Mutations in a nanobody against a Haladaptatus DUF7344 protein

The target is a DUF7344 domain-containing protein from Haladaptatus, possibly a single domain of it: MPTLDNIDTPAPSVIFSTLASSRRRLVLRQLIEHGPSLTVPTLAERIADQQSDTDQRRVFAQLHHSHLPKLEDSGIVRIEGDCVTLEEHADAIEPYLLLAERYDSMHEK

The starting nanobody, numbered sequentially along its chain, is: QVQLVESGGGLVQAGGSLRLSCAASGFTSSKYIMAWYRQAPGKEREWVAAIWPKPDLTKYADSVKGRFTISRDNAKNTVYLQMNSLKPEDTAVYYCYVAKGRQYWGQGTQVTVSA

Predicted complex (target, then binder):
Amino acid sequence: MPTLDNIDTPAPSVIFSTLASSRRRLVLRQLIEHGPSLTVPTLAERIADQQSDTDQRRVFAQLHHSHLPKLEDSGIVRIEGDCVTLEEHADAIEPYLLLAERYDSMHEK
Amino acid sequence: QVQLVESGGGLVQAGGSLRLSCAASGFTSSKYIMAWYRQAPGKEREWVAAIWPKPDLTKYADSVKGRFTISRDNAKNTVYLQMNSLKPEDTAVYYCYVAKGRQYWGQGTQVTVSA
């Protein structure tokens, strides 16, 4: 039975806005697959490696100034110092993330 | 009032097994993402495994996949890490973790795997 836990899930418009950026989708996948809490430098390194973007400093700046604040404003992650942590109800976003990732794989070829 | 207490660490020979326990109090652990991290001497703390609220989705670091299993017993409000086929590189302090409004960490339990 869906209960009070669903009250805390983000609204659909917030979910779609959050997932509009491939960079933010990669952040979420890293947290889901490689730890519910990762540091910003670690995220920047892994994302730069995955996207063949060797400029980790540029990725770090984009995360720090743009993508992570937007993820935090959406209620999906929390930022404490250098650490980015999935919020307790972040699993609500995963079905949407999976769909977006399937489209990414279809269109990148 | 959130508390996490790890137990079950110790010294074991390579190839052996250990089961770690994380007793949670002050919250209902089955409603939150729970995880294990570890920290070897001179290294940064690294993620090992996580278990999600319903359905029970589990994820593992590549270095432990197939050897470690995270699980929970909701009646005991306890999360477990079953560690099989242990290797010397698994030697570390293992920490239980939850994010509930902020990050909470246990005090850690030492696992030492001798050759």

All structures and binding effects described here are computed predictions, and none has been measured.

The first design, I33K in CDR1, is predicted to lose much of its affinity for the target. In the parent sequence, I33 rests against P36 in a target loop. With lysine, no reliable binding pose emerges. A proline ring offers a nonpolar surface and nothing to pair with a charge, which probably makes it a poor neighbor for lysine. The parent sequence stays.

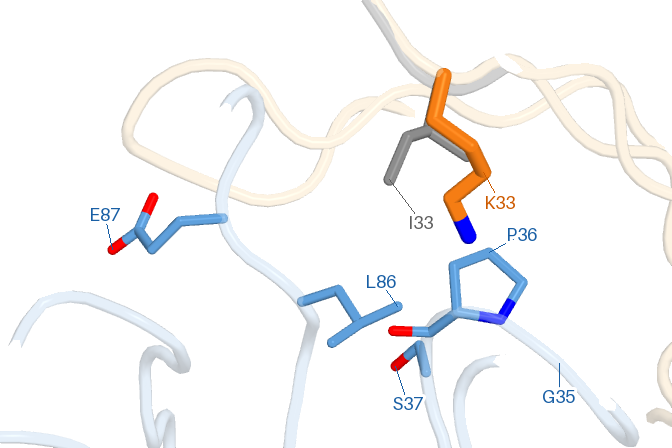
I33K overlaid on the parent's pose near target P36, S37 and L86, with the old side chain gray, the new one orange and target residues blue. The close-ups each come from a single predicted structure, whose polar contacts are dashed; the text goes by what most predictions agree on, which may be fewer bonds.

The next design is I33T, and the computed verdict is an equivalent binder. Threonine is smaller and more polar than isoleucine but shares its branched shape, and it still lies against target P36. Binder Y97 also gains a hydrogen bond to target S37. With no net advantage, the mutation is not kept.

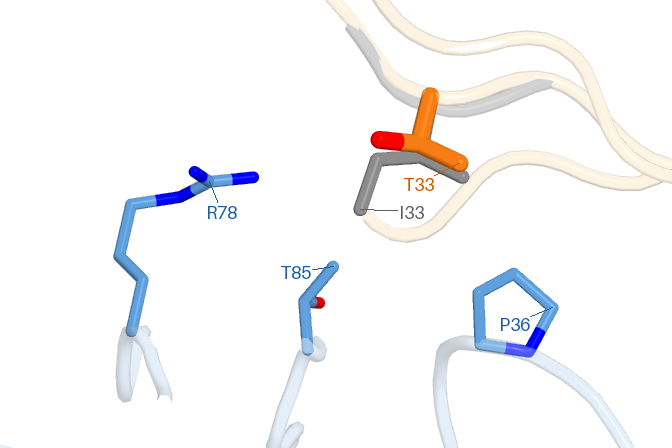
I33T near target P36 and T85, with the old binder overlaid on the new pose.

Y97R, in CDR3, badly hurts modelled binding. The tyrosine only grazes S37 on a target strand, yet the arginine variant has no dependable pose. So light a contact hardly explains the loss, though the aromatic ring may help support the nanobody's own binding face. Y97 is retained.

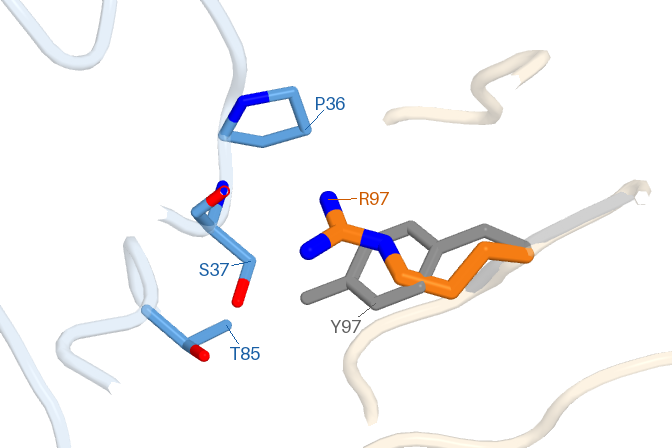
Y97R overlaid on the parent's pose, with target P36, S37 and T85.

The R102P variant, also in CDR3, is expected to bind more weakly. R102 has no lasting contact with the target. Proline brushes target R78 and E80, and binder W52 picks up packing against target L86 and D91. These additions do not explain a decline. Proline may restrict the loop unfavorably, or the lost positive charge may matter near this acidic surface. The mutation is dropped.

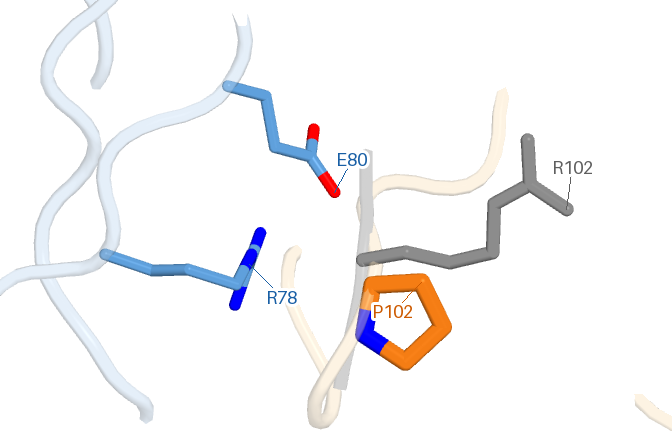
R102P with target R78 and E80.

For R102F, the predicted verdict is an impaired binder. The arginine has no stable contact to lose, but with phenylalanine the complex cannot be placed with confidence. Both replacements remove a charge, so a longer-range attraction to the target is a plausible shared explanation. R102 stays.

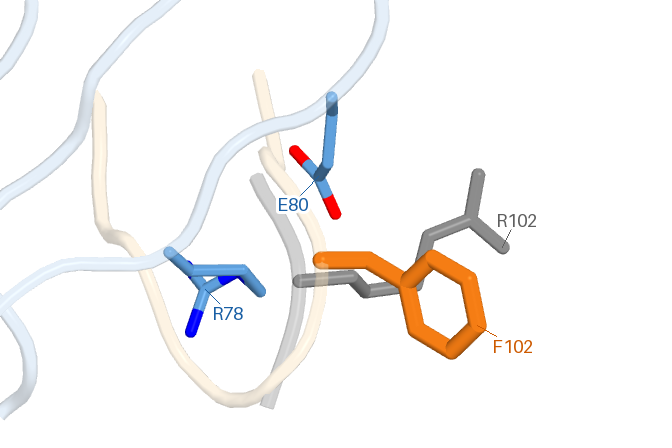
R102F overlaid on the parent's pose, with target R78 and E80.

L57Y, in CDR2, helps computed binding. Leucine makes no persistent contact, whereas tyrosine lies against target E88 and hydrogen bonds to D91, both in a helical stretch. A broad ring can cover the nonpolar stem of a glutamate while its hydroxyl reaches a carboxylate, although this design does not separate the two effects. L57Y enters the parent sequence.

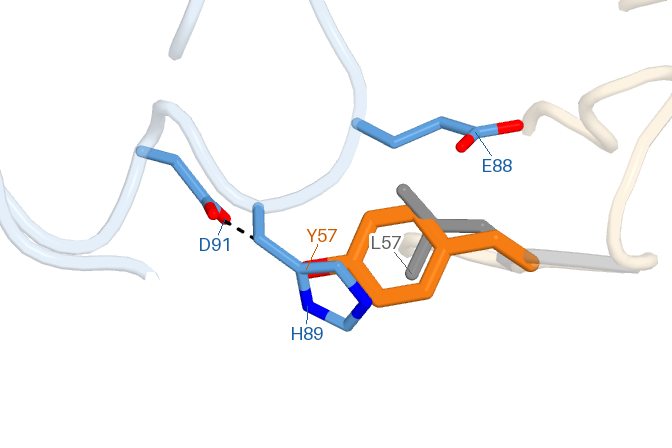
L57Y near target E88, H89 and D91, with the old binder overlaid on the new pose.

The A50G variant, in CDR2, is predicted to lose affinity sharply. The alanine methyl group sits against target P36, and the glycine variant yields no trustworthy pose. Removing the methyl probably leaves a gap beside the proline, and glycine may also loosen the binder's strand. A50 is retained.

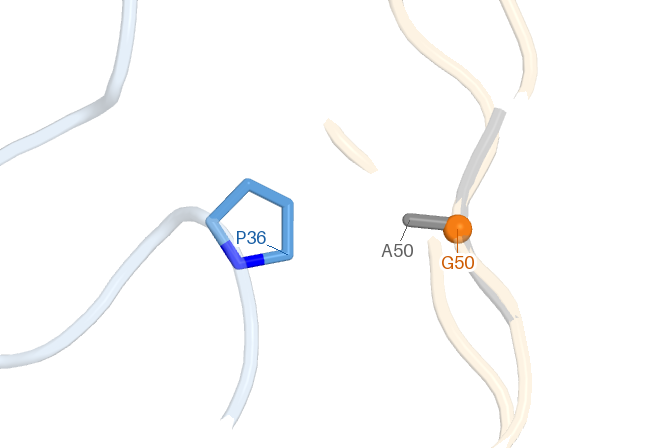
A50G overlaid on the parent's pose, with target P36.

Next is Y32K in CDR1, modelled as a poorer binder. Tyrosine lightly touches target E80, while lysine instead packs against target E88 and forms a salt bridge with it. Binder Y37 gains a hydrogen bond to the backbone of target S37, and binder K59 meets target E33. The change of partners suggests a shifted pose, in which an attractive charge pair need not mean a better overall fit. The parent sequence is unchanged.

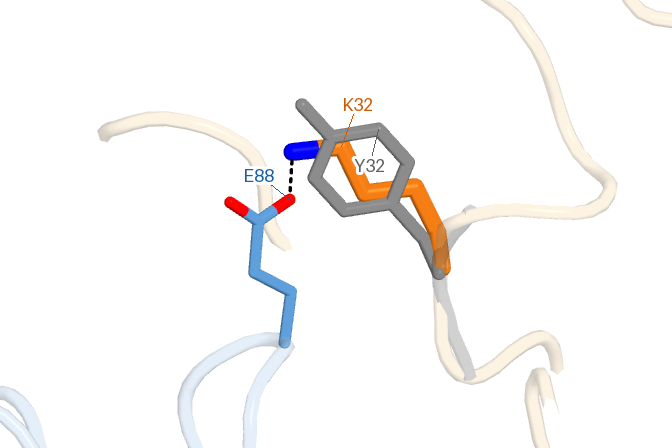
Y32K near target E88, with the old binder overlaid on the new pose.

Y57H hurts predicted binding. Histidine still lies against target E88 and hydrogen bonds to its backbone, but tyrosine's bond to target D91 is gone, as is the packing of binder I33 on target P36. The smaller, more polar ring may seat this edge of the interface less well, with effects that reach the proline. Y57 stays.

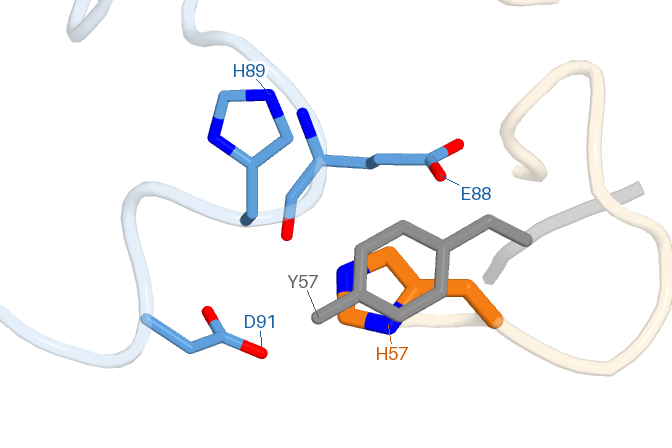
Y57H with target E88, H89 and D91.

The S29F variant, in CDR1, is expected to gain affinity. Neither serine nor phenylalanine holds a contact with the target. Elsewhere, binder Y32 gains a hydrogen bond to target E80, and binder Y57 gains one to the backbone of target E88. The benefit therefore looks indirect, perhaps because the larger side chain settles CDR1 into a more suitable shape. S29F is carried forward.

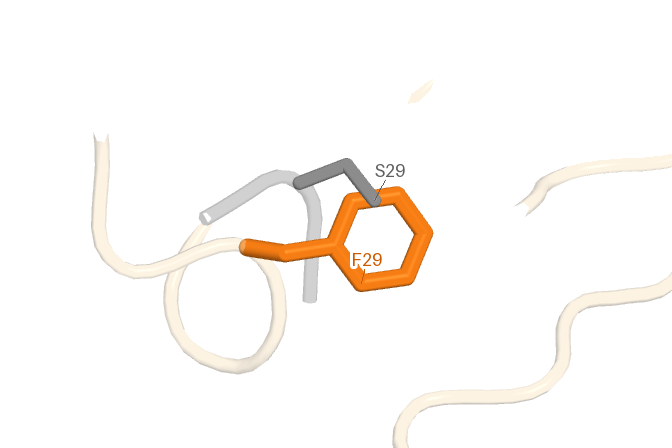
S29F, with no target residue close enough to be drawn.

For W52Y in CDR2, the computed verdict is an improved binder. Tryptophan packs against target P36 and E88 and hydrogen bonds to the backbone of target L86. Tyrosine preserves these interactions and extends the packing to L86 and E87. Its narrower ring seems to fit more closely along this stretch while still supplying a hydrogen bond donor. W52Y joins the parent sequence.

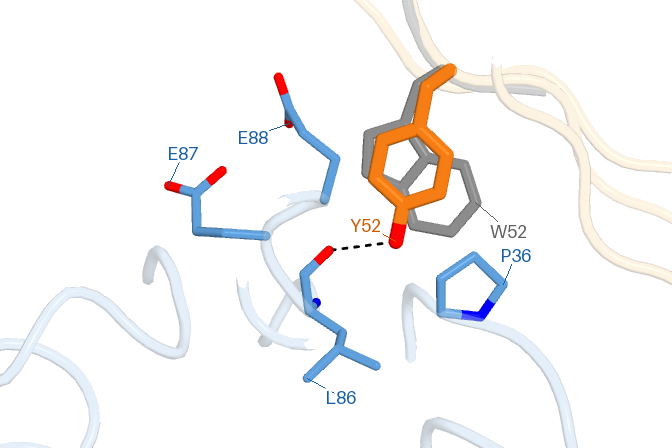
W52Y with target P36, L86, E87 and E88.

A99K, in CDR3, severely hurts modelled binding. Alanine sits against C83 on a target strand, and with lysine no credible pose is found. Although target E80 and D82 are nearby, the spot is probably too tight for a long, charged side chain. A99 is retained.

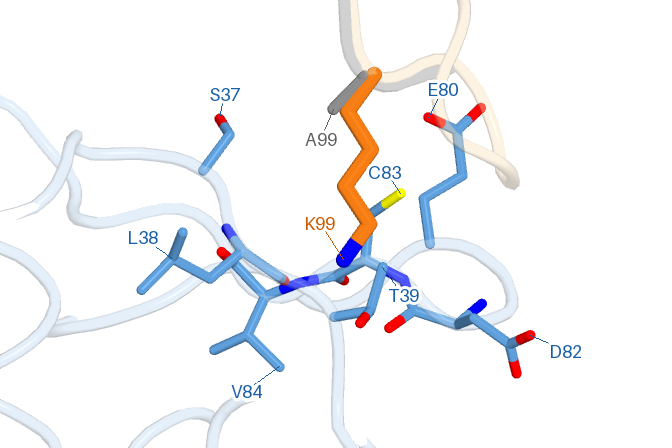
A99K overlaid on the parent's pose, with target residues including E80, D82 and C83.

The Q103E variant, in CDR3, is predicted to keep roughly the affinity of the parent sequence. Glutamine and glutamate have nearly the same shape, and both rest against target T39, so this contact appears indifferent to the charge. Binder Y57 loses its packing on target D91 without an evident net cost. The mutation is not adopted.

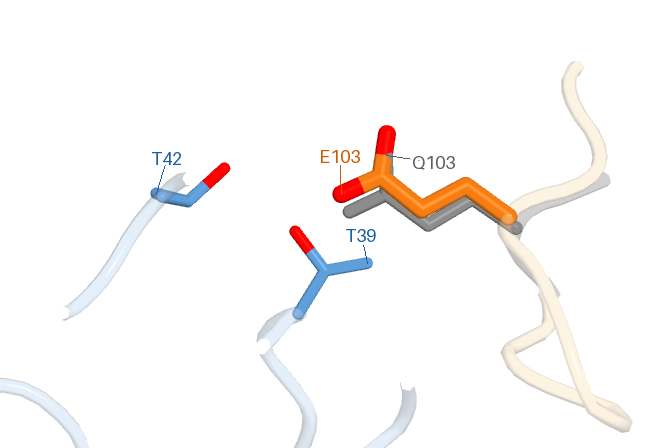
Q103E with target T39 and T42.

For I33S, the predicted verdict is a greatly impaired binder. In the current parent sequence, I33 packs against both P36 and T85 of the target. Serine holds neither contact, and binder Y57 loses its hydrogen bond to the backbone of target E88. Serine is probably too small and polar to fill the space, allowing neighboring contacts to slip. I33 stays.

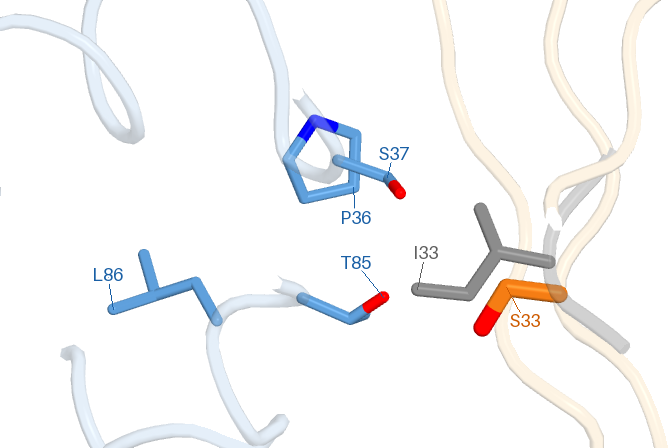
I33S with target P36, S37, T85 and L86.

I33T, now made in a parent sequence carrying L57Y, S29F and W52Y, hurts computed binding. Threonine only skims target P36 and T85, where isoleucine packs against both. Binder K59 gains packing on target D91 while binder Y57 loses it. The same mutation was neutral in the starting nanobody, which suggests that the present fit depends more on isoleucine's full bulk. It is not kept.

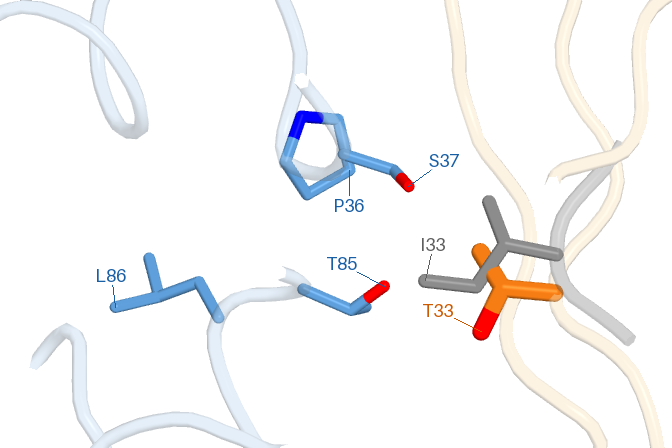
I33T with target P36, S37, T85 and L86.

The Y57F variant is expected to bind about as well as the parent sequence. Phenylalanine keeps the packing against target E88 but gives up the hydrogen bond to that residue's backbone and all contact with target D91. The hydroxyl thus seems dispensable. Since leucine and histidine both fare worse than tyrosine in the predictions, the six-membered aromatic ring is the likelier source of the benefit. Y57 remains.

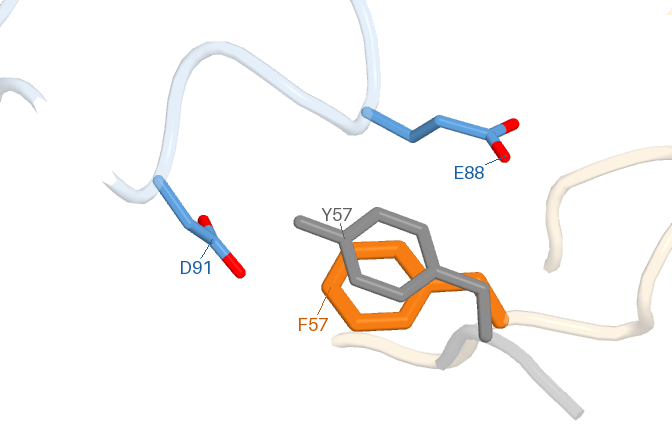
Y57F with target E88 and D91.

The best design overall carries S29F, W52Y and L57Y. It has a confidently modelled interface and is predicted to bind far better than the starting nanobody: QVQLVESGGGLVQAGGSLRLSCAASGFTFSKYIMAWYRQAPGKEREWVAAIYPKPDYTKYADSVKGRFTISRDNAKNTVYLQMNSLKPEDTAVYYCYVAKGRQYWGQGTQVTVSA

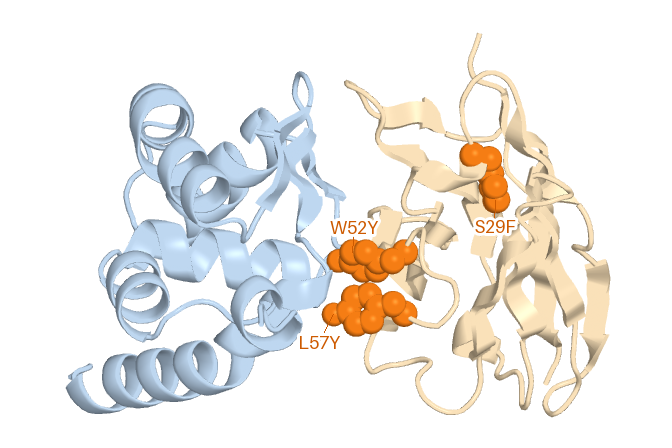
The whole final complex, with the target pale blue, the binder pale orange and the side chains that differ from the start as orange spheres.

The predictions favor a binder that surrounds target P36 with close nonpolar packing, supplied here by I33, W47, A50 and Y52. Position 33 does best with isoleucine's branched bulk, which also reaches target T85, and position 50 needs its methyl group. Along target L86 to D91, aromatic rings are preferred: tyrosine over tryptophan at binder position 52, and tyrosine or phenylalanine at 57. In CDR3, the models favor small alanine at 99 against target C83, tyrosine at 97 beside target S37 and arginine at 102, while 103 accepts glutamine or glutamate. Phenylalanine at 29 appears to help without touching the target.

Polar contacts complete the modelled interface. Binder Y32 hydrogen bonds to target E80, the backbone of binder G101 to target E80 and D82, and binder Y37 to the backbone of target H34, while binder K59 forms a salt bridge with target D91. Although the target surface is acidic, the predictions argue against adding positive charge at binder positions 32, 33, 97 or 99. They also disfavor shrinking 33 or 50, histidine at 57, and proline or phenylalanine at 102.